# Refining an antibody Fv against the LytTR domain of LytT

The target was the HTH LytTR-type domain of the sensory transduction protein LytT from Bacillus anthracis: LALPIEESIVLVNIEDIVYVGLVDGKVTVKTVRETYVTHDTLVILEKKLPQASFMRVHRSFIANINHITEIQPWFNSTYNLIMKEGSKVPVSRTYAKELKKLLRI

The starting binder was an antibody Fv: VH: QVQLVQSGAEVKKPGASVKVSCKGSGYNFTSSWIHWVRQAPGQRLEWIGEIYPRTGKAYYNQKFKGRVTLTVDISASTAYMELSSLRSEDTAVYYCARNVVIGGTTTVIAVWGQGTLVTVSS VL: DVVMTQSPLSLPVTPGEPASISCRSSQSLDDPDLLLVLNWYLQKPGQSPQLLIYGISNRFSGVPDRFSGSGSGTDFTLKISRVEAEDVGVYYCMQASPTSATFGQGTKVEIK

Predicted structure:
């Protein structure tokens, strides 16, 4: 995956991407090793990422399904995802039904 | 009966650090989030941050980021909050609290430690 | 940040009479994607906070039915239908999001 970062383009292995999210108003790509802030939008990244492995789970977050280790009930009948490298990714009520169906739960 | 037991009161000088402990028992410590909340005299409750024991991953109120560190020791079933560069405004009772899942569908912060008074004075 | 504002800040009551506490949030809690929660806590004198109401209107386990919560949007209310002596203390509303929690100033309920 090619990510425009400041004045360069960084090549990131798609399998290493944990999530893509809006963090402090900036589009952030979290990998198992590092965190990148990119100029690409969530909409652009959603289209670039393979749909078999990545799913929008929140207005502000796209999760790598292959990195999910836990699905926890959270506040207001929502969920958290715990990812393999330890990150917490929120699941909004809007996306929870589709996520459960995809994971057969 | 008592699931969260905190360390005793502390008196510190400005510029020092304090580390408060919170020992969990009678529940699955590894799978339950621990929150830290403080209350200055006559003031509202103020959330400091949270930590998930299984991963050791902590999240902080931005107000405290850079001065607070949350950690856990799974083998001792104990969570810790360390606050550095203490000021007189940090005088407060510090609580740990944990999540409880209700009906398998929602989570609340429902079980609280007894609180630890930290006094910062010159 | 979501600011929670309570009124009144002090509420002297007579046992057996009703009491009502108001809480207002600076942002609407109705947005399903913001994942905001409105809970109520009681802190009795010398004790840690205890959960009374979660999700606006649900009583936590062991909470008497004289406590009820209601509201939507930015305006929320805790009612005590008949105040008992054991109900004295400071009542807090709280909102929680995936990244933070914010408490109101508290309402001190005490016997006249």
């Amino acid at each position: 995956l090619a990510l425009p970062i400041e004045e360069s383009i960084v090549l990131v292995n798609i399998e290493d991407i944990v999530y893509v999210g809006l963090v402090d108003g900036k589009v952030t790509v979290k990998t198992v090793r590092e965190t990148y802030v990119t100029h690409d939008t969530l909409v652009i990244l959603e289209k670039k990422l393979p749909q078999a492995s990545f799913m929008r789970v929140h207005r502000s977050f796209i999760a790598n399904i292959n990195h999910i280790t836990e699905i926890q009930p959270w506040f207001n009948s929502t969920y958290n995802l715990i990812m393999k490298e330890g990150s917490k990714v929120p699941v909004s009520r809007t996306y929870a039904k589709e996520l459960k169906k995809l994971l057969r739960i | 009966q008592v699931q969260l037991v905190q360390s005793g009161a502390e008196v510190k000088k400005p510029g020092a650090s304090v580390k408060v402990s919170c020992k969990g028992s009678g529940y699955n410590f590894t799978s339950s989030w621990i929150h830290w909340v403080r209350q200055a005299p006559g003031q509202r409750l103020e959330w400091i941050g949270e930590i998930y024991p299984r991963t050791g991953k902590a999240y902080y109120n931005q107000k405290f980021k850079g001065r607070v560190t949350l950690t856990v020791d799974i083998s001792a079933s104990t969570a810790y909050m360390e606050l550095s560069s203490l000021r007189s405004e940090d005088t407060a009772v510090y609580y740990c609290a944990r999540n409880v899942v209700i009906g398998g569908t929602t989570t609340v912060i429902a079980v609280w430690g007894q609180g630890t008074l930290v006094t910062v004075s010159s | 940040d979501v600011v929670m504002t309570q009124s009144p800040l002090s509420l002297p009551v007579t046992p057996g009479e009703p009491a009502s506490i108001s809480c207002r949030s600076s942002q609407s809690l109705d947005d399903p994607d913001l994942l905001l929660v409105l809970n109520w806590y009681l802190q009795k004198p010398g004790q840690s906070p205890q959960l009374l109401i979660y999700g606006i209107s649900n009583r936590f386990s062991g909470v008497p039915d004289r406590f009820s919560g209601s509201g939507s949007g930015t305006d929320f209310t805790l009612k005590i239908s008949r105040v008992e002596a054991e109900d004295v203390g400071v009542y807090y509303c709280m909102q929680a999001s995936p990244t933070s929690a914010t408490f109101g100033q508290g309402t001190k309920v005490e016997i006249k």

Binder residues carry H: or L: for the heavy or light chain, and target residues have no prefix. Numbering runs sequentially along each chain, not by an antibody scheme.

The site centred on a strand bearing P73, W74 and F75, a hydrophobic stretch met by CDR-H3. Charged residues lay around it: E70 paired with H:R54, K88 with H:E50, and R59 with L:D31.

None of these binders was made or assayed; all structures and binding effects were predicted. Each variant was built on, and compared with, the best design so far, called the baseline.

## CDR-L1 and CDR-H3 around the aromatic strand

The first variant, L:L35G in CDR-L1, slightly increased predicted affinity and became the baseline. The leucine had rested against T78 and S92, whereas glycine only grazed F75, N76 and T78. The contacts did not explain why less packing came with a gain.

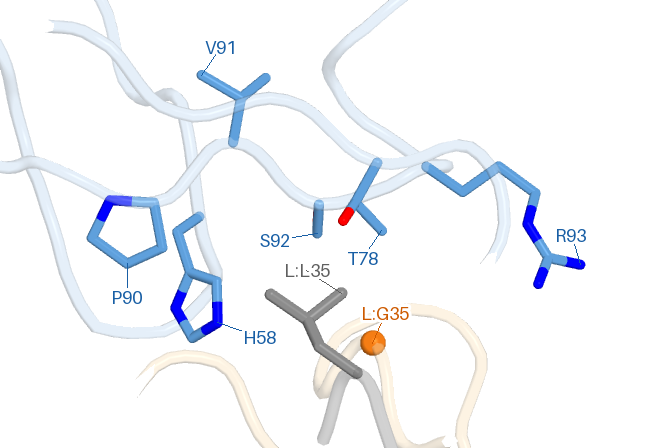
L:L35G near H58, T78, P90 and S92, with the old side chain gray, the new one orange and target residues blue. The close-ups each come from a single predicted structure, whose polar contacts are dashed; the description keeps to bonds found in a majority of the models.

H:G104W in CDR-H3 left predicted affinity about the same and was not kept. Glycine had brushed P73, and even the large indole only skimmed P73 and Y79. Elsewhere, hydrogen bonds formed to S77 and N76 while others to P73, H58 and T94 disappeared, perhaps an even trade.

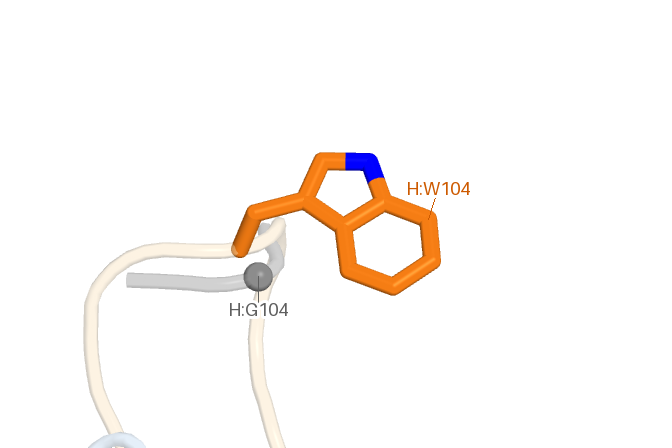
H:G104W, with no target residue near enough to be drawn.

Further along that loop, H:T107A made no appreciable difference to the modelled interaction, so the baseline stood. Alanine gave up the hydrogen bond to the P73 backbone but retained the main-chain bond with W74 and the packing against W74 and F75. The threonine hydroxyl therefore seemed dispensable.

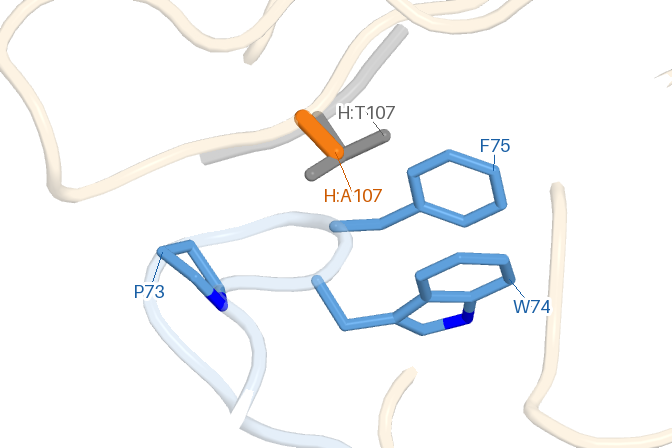
H:T107A beside P73, W74 and F75.

The CDR-H3 pair H:T105E and H:T107W was predicted to weaken binding and was dropped. Position H:105 stayed at the margin of the interface. The tryptophan lay against Q72, P73 and W74 but lacked the threonine's hydrogen bonds, including the main-chain bond that alanine had preserved. Its bulk may have pushed the loop out of register, although the glutamate could also have contributed.

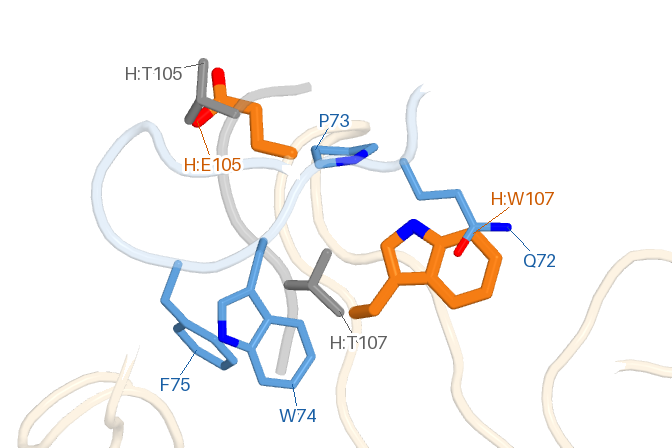
H:T105E and H:T107W with Q72, P73, W74 and F75.

With L:D33Y in CDR-L1, the modelled interaction got weaker, and aspartate stayed. Tyrosine kept the main-chain bond to H58 but exchanged hydrogen bonds to S92 and T94 for packing against R59, T94 and Y95. A small carboxylate probably suited these hydroxyls and the nearby arginine better than a ring did.

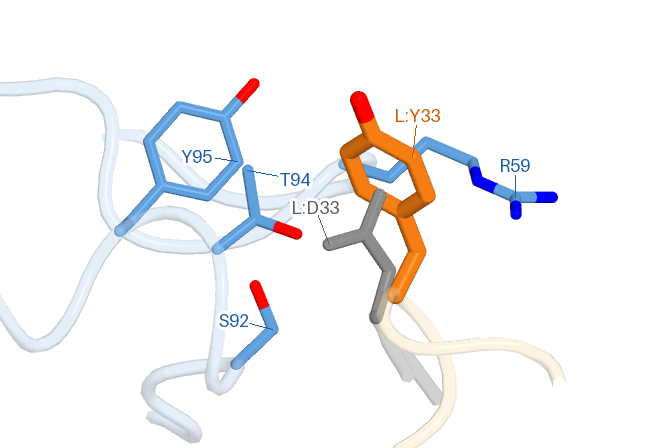
L:D33Y among R59, S92, T94 and Y95.

## The partners of K88 and F75

Combining H:E50W in CDR-H2 with L:A96V in CDR-L3 slightly decreased predicted affinity, and neither was retained. The tryptophan reached W74 at the expense of the salt bridge to K88, while valine touched F75 as alanine had. The missing charge pair was a plausible cause, but the mutations were not tried separately.

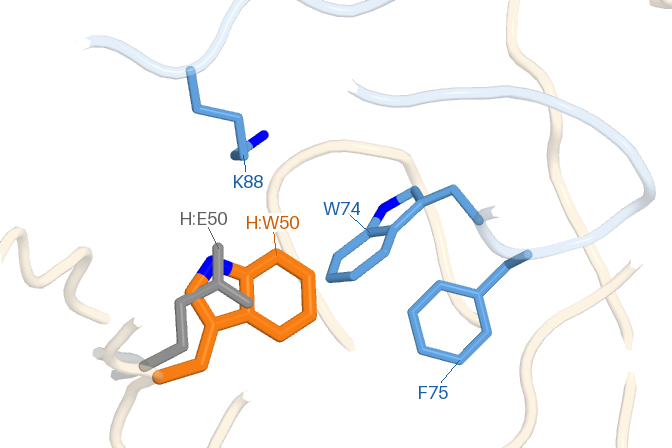
H:E50W with W74, F75 and K88.

The next variant joined H:I109L in CDR-H3 to L:L34A in CDR-L1. The modelled interface improved greatly, and both entered the baseline. H:I109 had leaned on F75 and L:L34 had grazed R59, yet neither replacement held a steady target contact.

Other residues rearranged: H:W33 switched from W74 to I82, H:T106 traded a bond to the W74 backbone for packing against F75, and the L:G35 backbone bonded to W74. The loops may have settled into a better fit, but the contacts did not account for the size of the gain, and neither mutation could be credited alone.

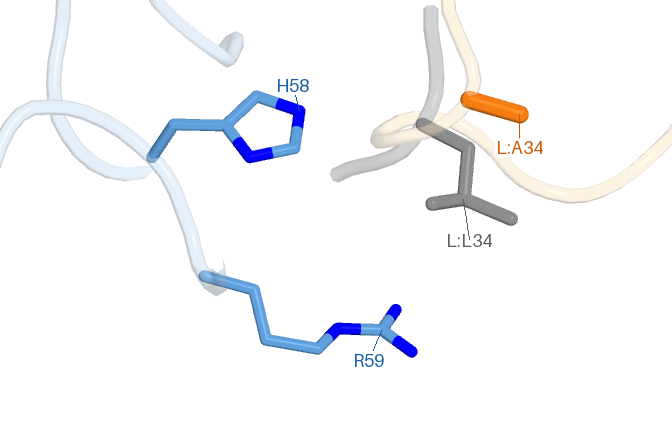
L:L34A near H58 and R59.

## The light-chain loops and neighbouring CDR-H3

When H:T107W was paired with L:D33N, predicted affinity fell sharply, and the variant was discarded. The tryptophan again lost this position's hydrogen bonds to P73 and W74, although its neighbours picked up main-chain bonds to W74. Asparagine preserved the bonds to H58 and S92 but could not form the salt bridge that L:D33 now made with R59. Either loss might have mattered.

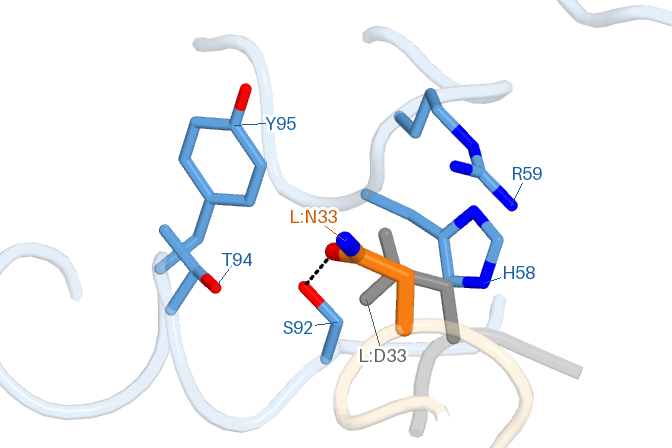
L:D33N with H58, R59, S92, T94 and Y95.

L:L36S in CDR-L1 left the modelled interaction essentially unchanged and was not adopted. Leucine and serine each made only glancing contact with F75, suggesting that hydrophobicity mattered little here.

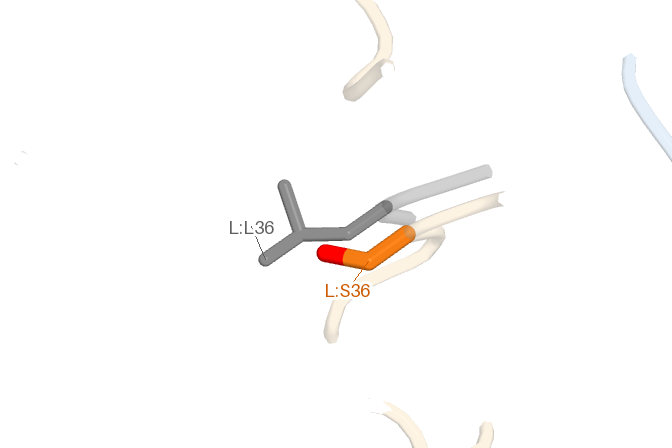
L:L36S, with no target residue within drawing range.

L:T99Y in CDR-L3 was predicted to weaken binding severely, so threonine remained. Where threonine had just reached K88, tyrosine packed against F61, K88 and P90 and bonded to the K88 backbone. The heavy chain shifted too, gaining some contacts but losing those of H:W33 with I82, H:K57 with G86 and H:T106 with F75. The ring may have won its local contacts by disturbing the wider fit.

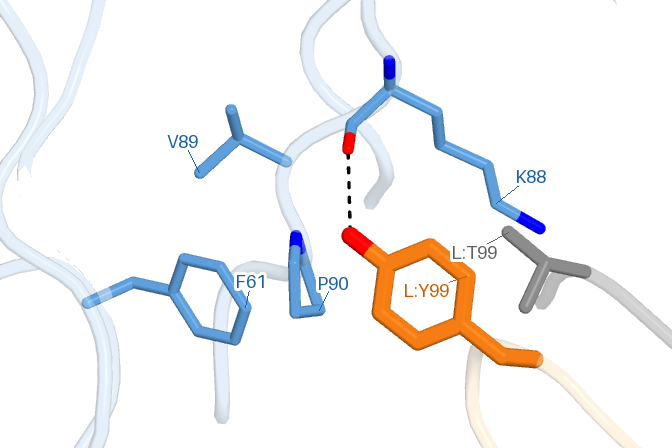
L:T99Y beside F61, K88, V89 and P90.

Together, H:T106V and the reversion L:G35L made the modelled interaction slightly stronger, and both were carried forward. Valine touched P73, W74 and F75 lightly, where threonine had packed against F75. The restored leucine kept the main-chain bond to W74 and added packing against F75, T78, P90 and S92. Since removing this leucine had helped earlier, either its surroundings now suited it better or the valine supplied the gain.

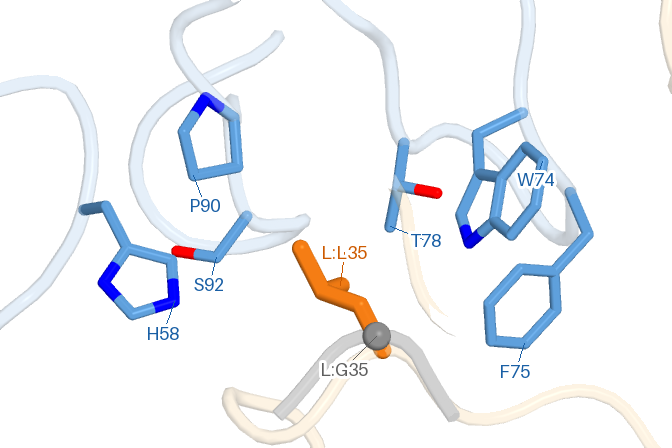
L:G35L among H58, W74, F75, T78, P90 and S92.

## CDR-H2 beside G86

H:K57Y brought a slight increase in predicted affinity and joined the baseline. Lysine had contacted only G86, while tyrosine spread over E85, G86 and S87, although L:L35 lost its contact with F75. Glycine leaves the backbone exposed, which probably offered a flat ring a good resting surface.

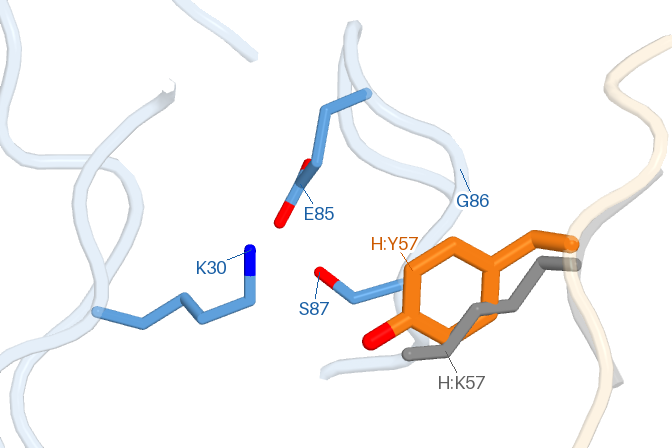
H:K57Y with K30, E85, G86 and S87.

## The flanks of W74

Predicted affinity held about level with L:L35V, and leucine was retained. Valine maintained the main-chain bond to W74 and the contact with T78 but no longer packed against P90, which apparently contributed little through this position.

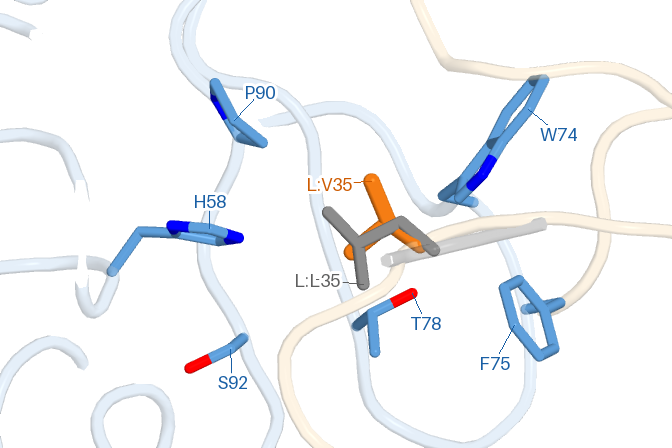
L:L35V near W74, F75, T78 and P90.

H:T105F with L:L36V neither improved nor worsened the modelled interface appreciably, and the baseline stood. Like the residues they replaced, phenylalanine only skimmed P73, W74 and F75, and valine only F75. L:D33 lost its hydrogen bond to S92 without an evident net cost.

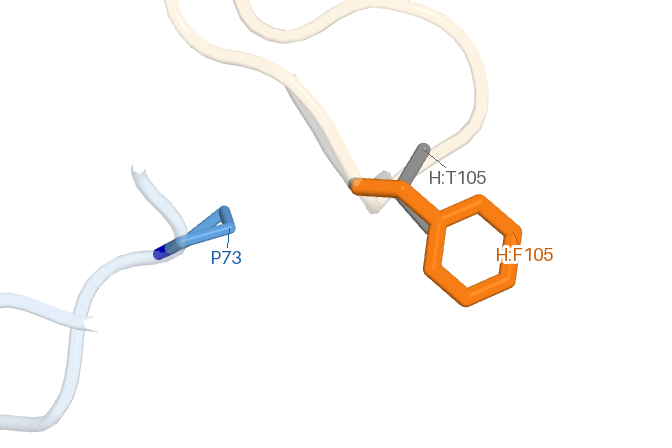
H:T105F beside P73.

## The interface as a whole

The best design carried H:K57Y, H:T106V, H:I109L and L:L34A, and was predicted to bind far more strongly than the starting Fv: VH: QVQLVQSGAEVKKPGASVKVSCKGSGYNFTSSWIHWVRQAPGQRLEWIGEIYPRTGYAYYNQKFKGRVTLTVDISASTAYMELSSLRSEDTAVYYCARNVVIGGTVTVLAVWGQGTLVTVSS VL: DVVMTQSPLSLPVTPGEPASISCRSSQSLDDPDALLVLNWYLQKPGQSPQLLIYGISNRFSGVPDRFSGSGSGTDFTLKISRVEAEDVGVYYCMQASPTSATFGQGTKVEIK

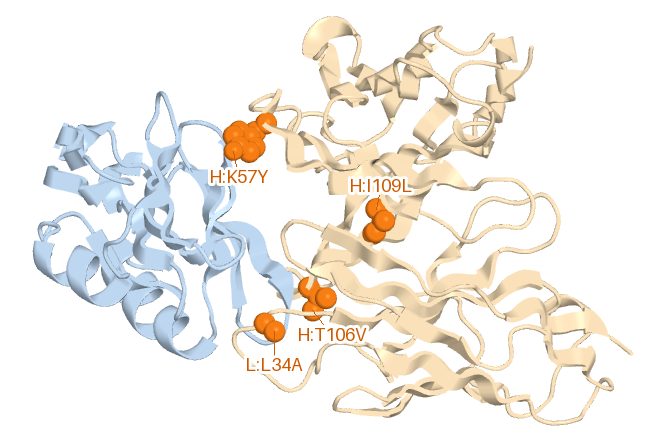
The final complex, with the target pale blue, the binder pale orange and side chains that differ from the start as orange spheres.

The predictions favored a hydrophobic centre bordered by complementary charges. H:V101, H:V106, L:V37, L:A96 and L:P98 covered P73 to F75, while the backbones of H:107 and L:35 bonded to W74. A small side chain, threonine or alanine, suited H:107, and leucine or valine served at L:35 in the final setting. Around this centre, the favored design kept acids at H:50 for K88 and at L:31 and L:33 for R59, with H:R54 opposite E70. The aromatics H:W33, H:Y52 and H:Y59, never varied, engaged Q72, I82 and K88 between them, and tyrosine was modestly preferred at H:57.

The largest predicted gain came from leucine at H:109 together with alanine at L:34, both out of steady contact with the target. Extra bulk at the marginal positions H:104 and H:105 brought no evident benefit. The predictions disfavored tyrosine at L:99, variants carrying tryptophan at H:107, and variants that gave up the acid at L:33 or H:50, even when the replacement made new contacts.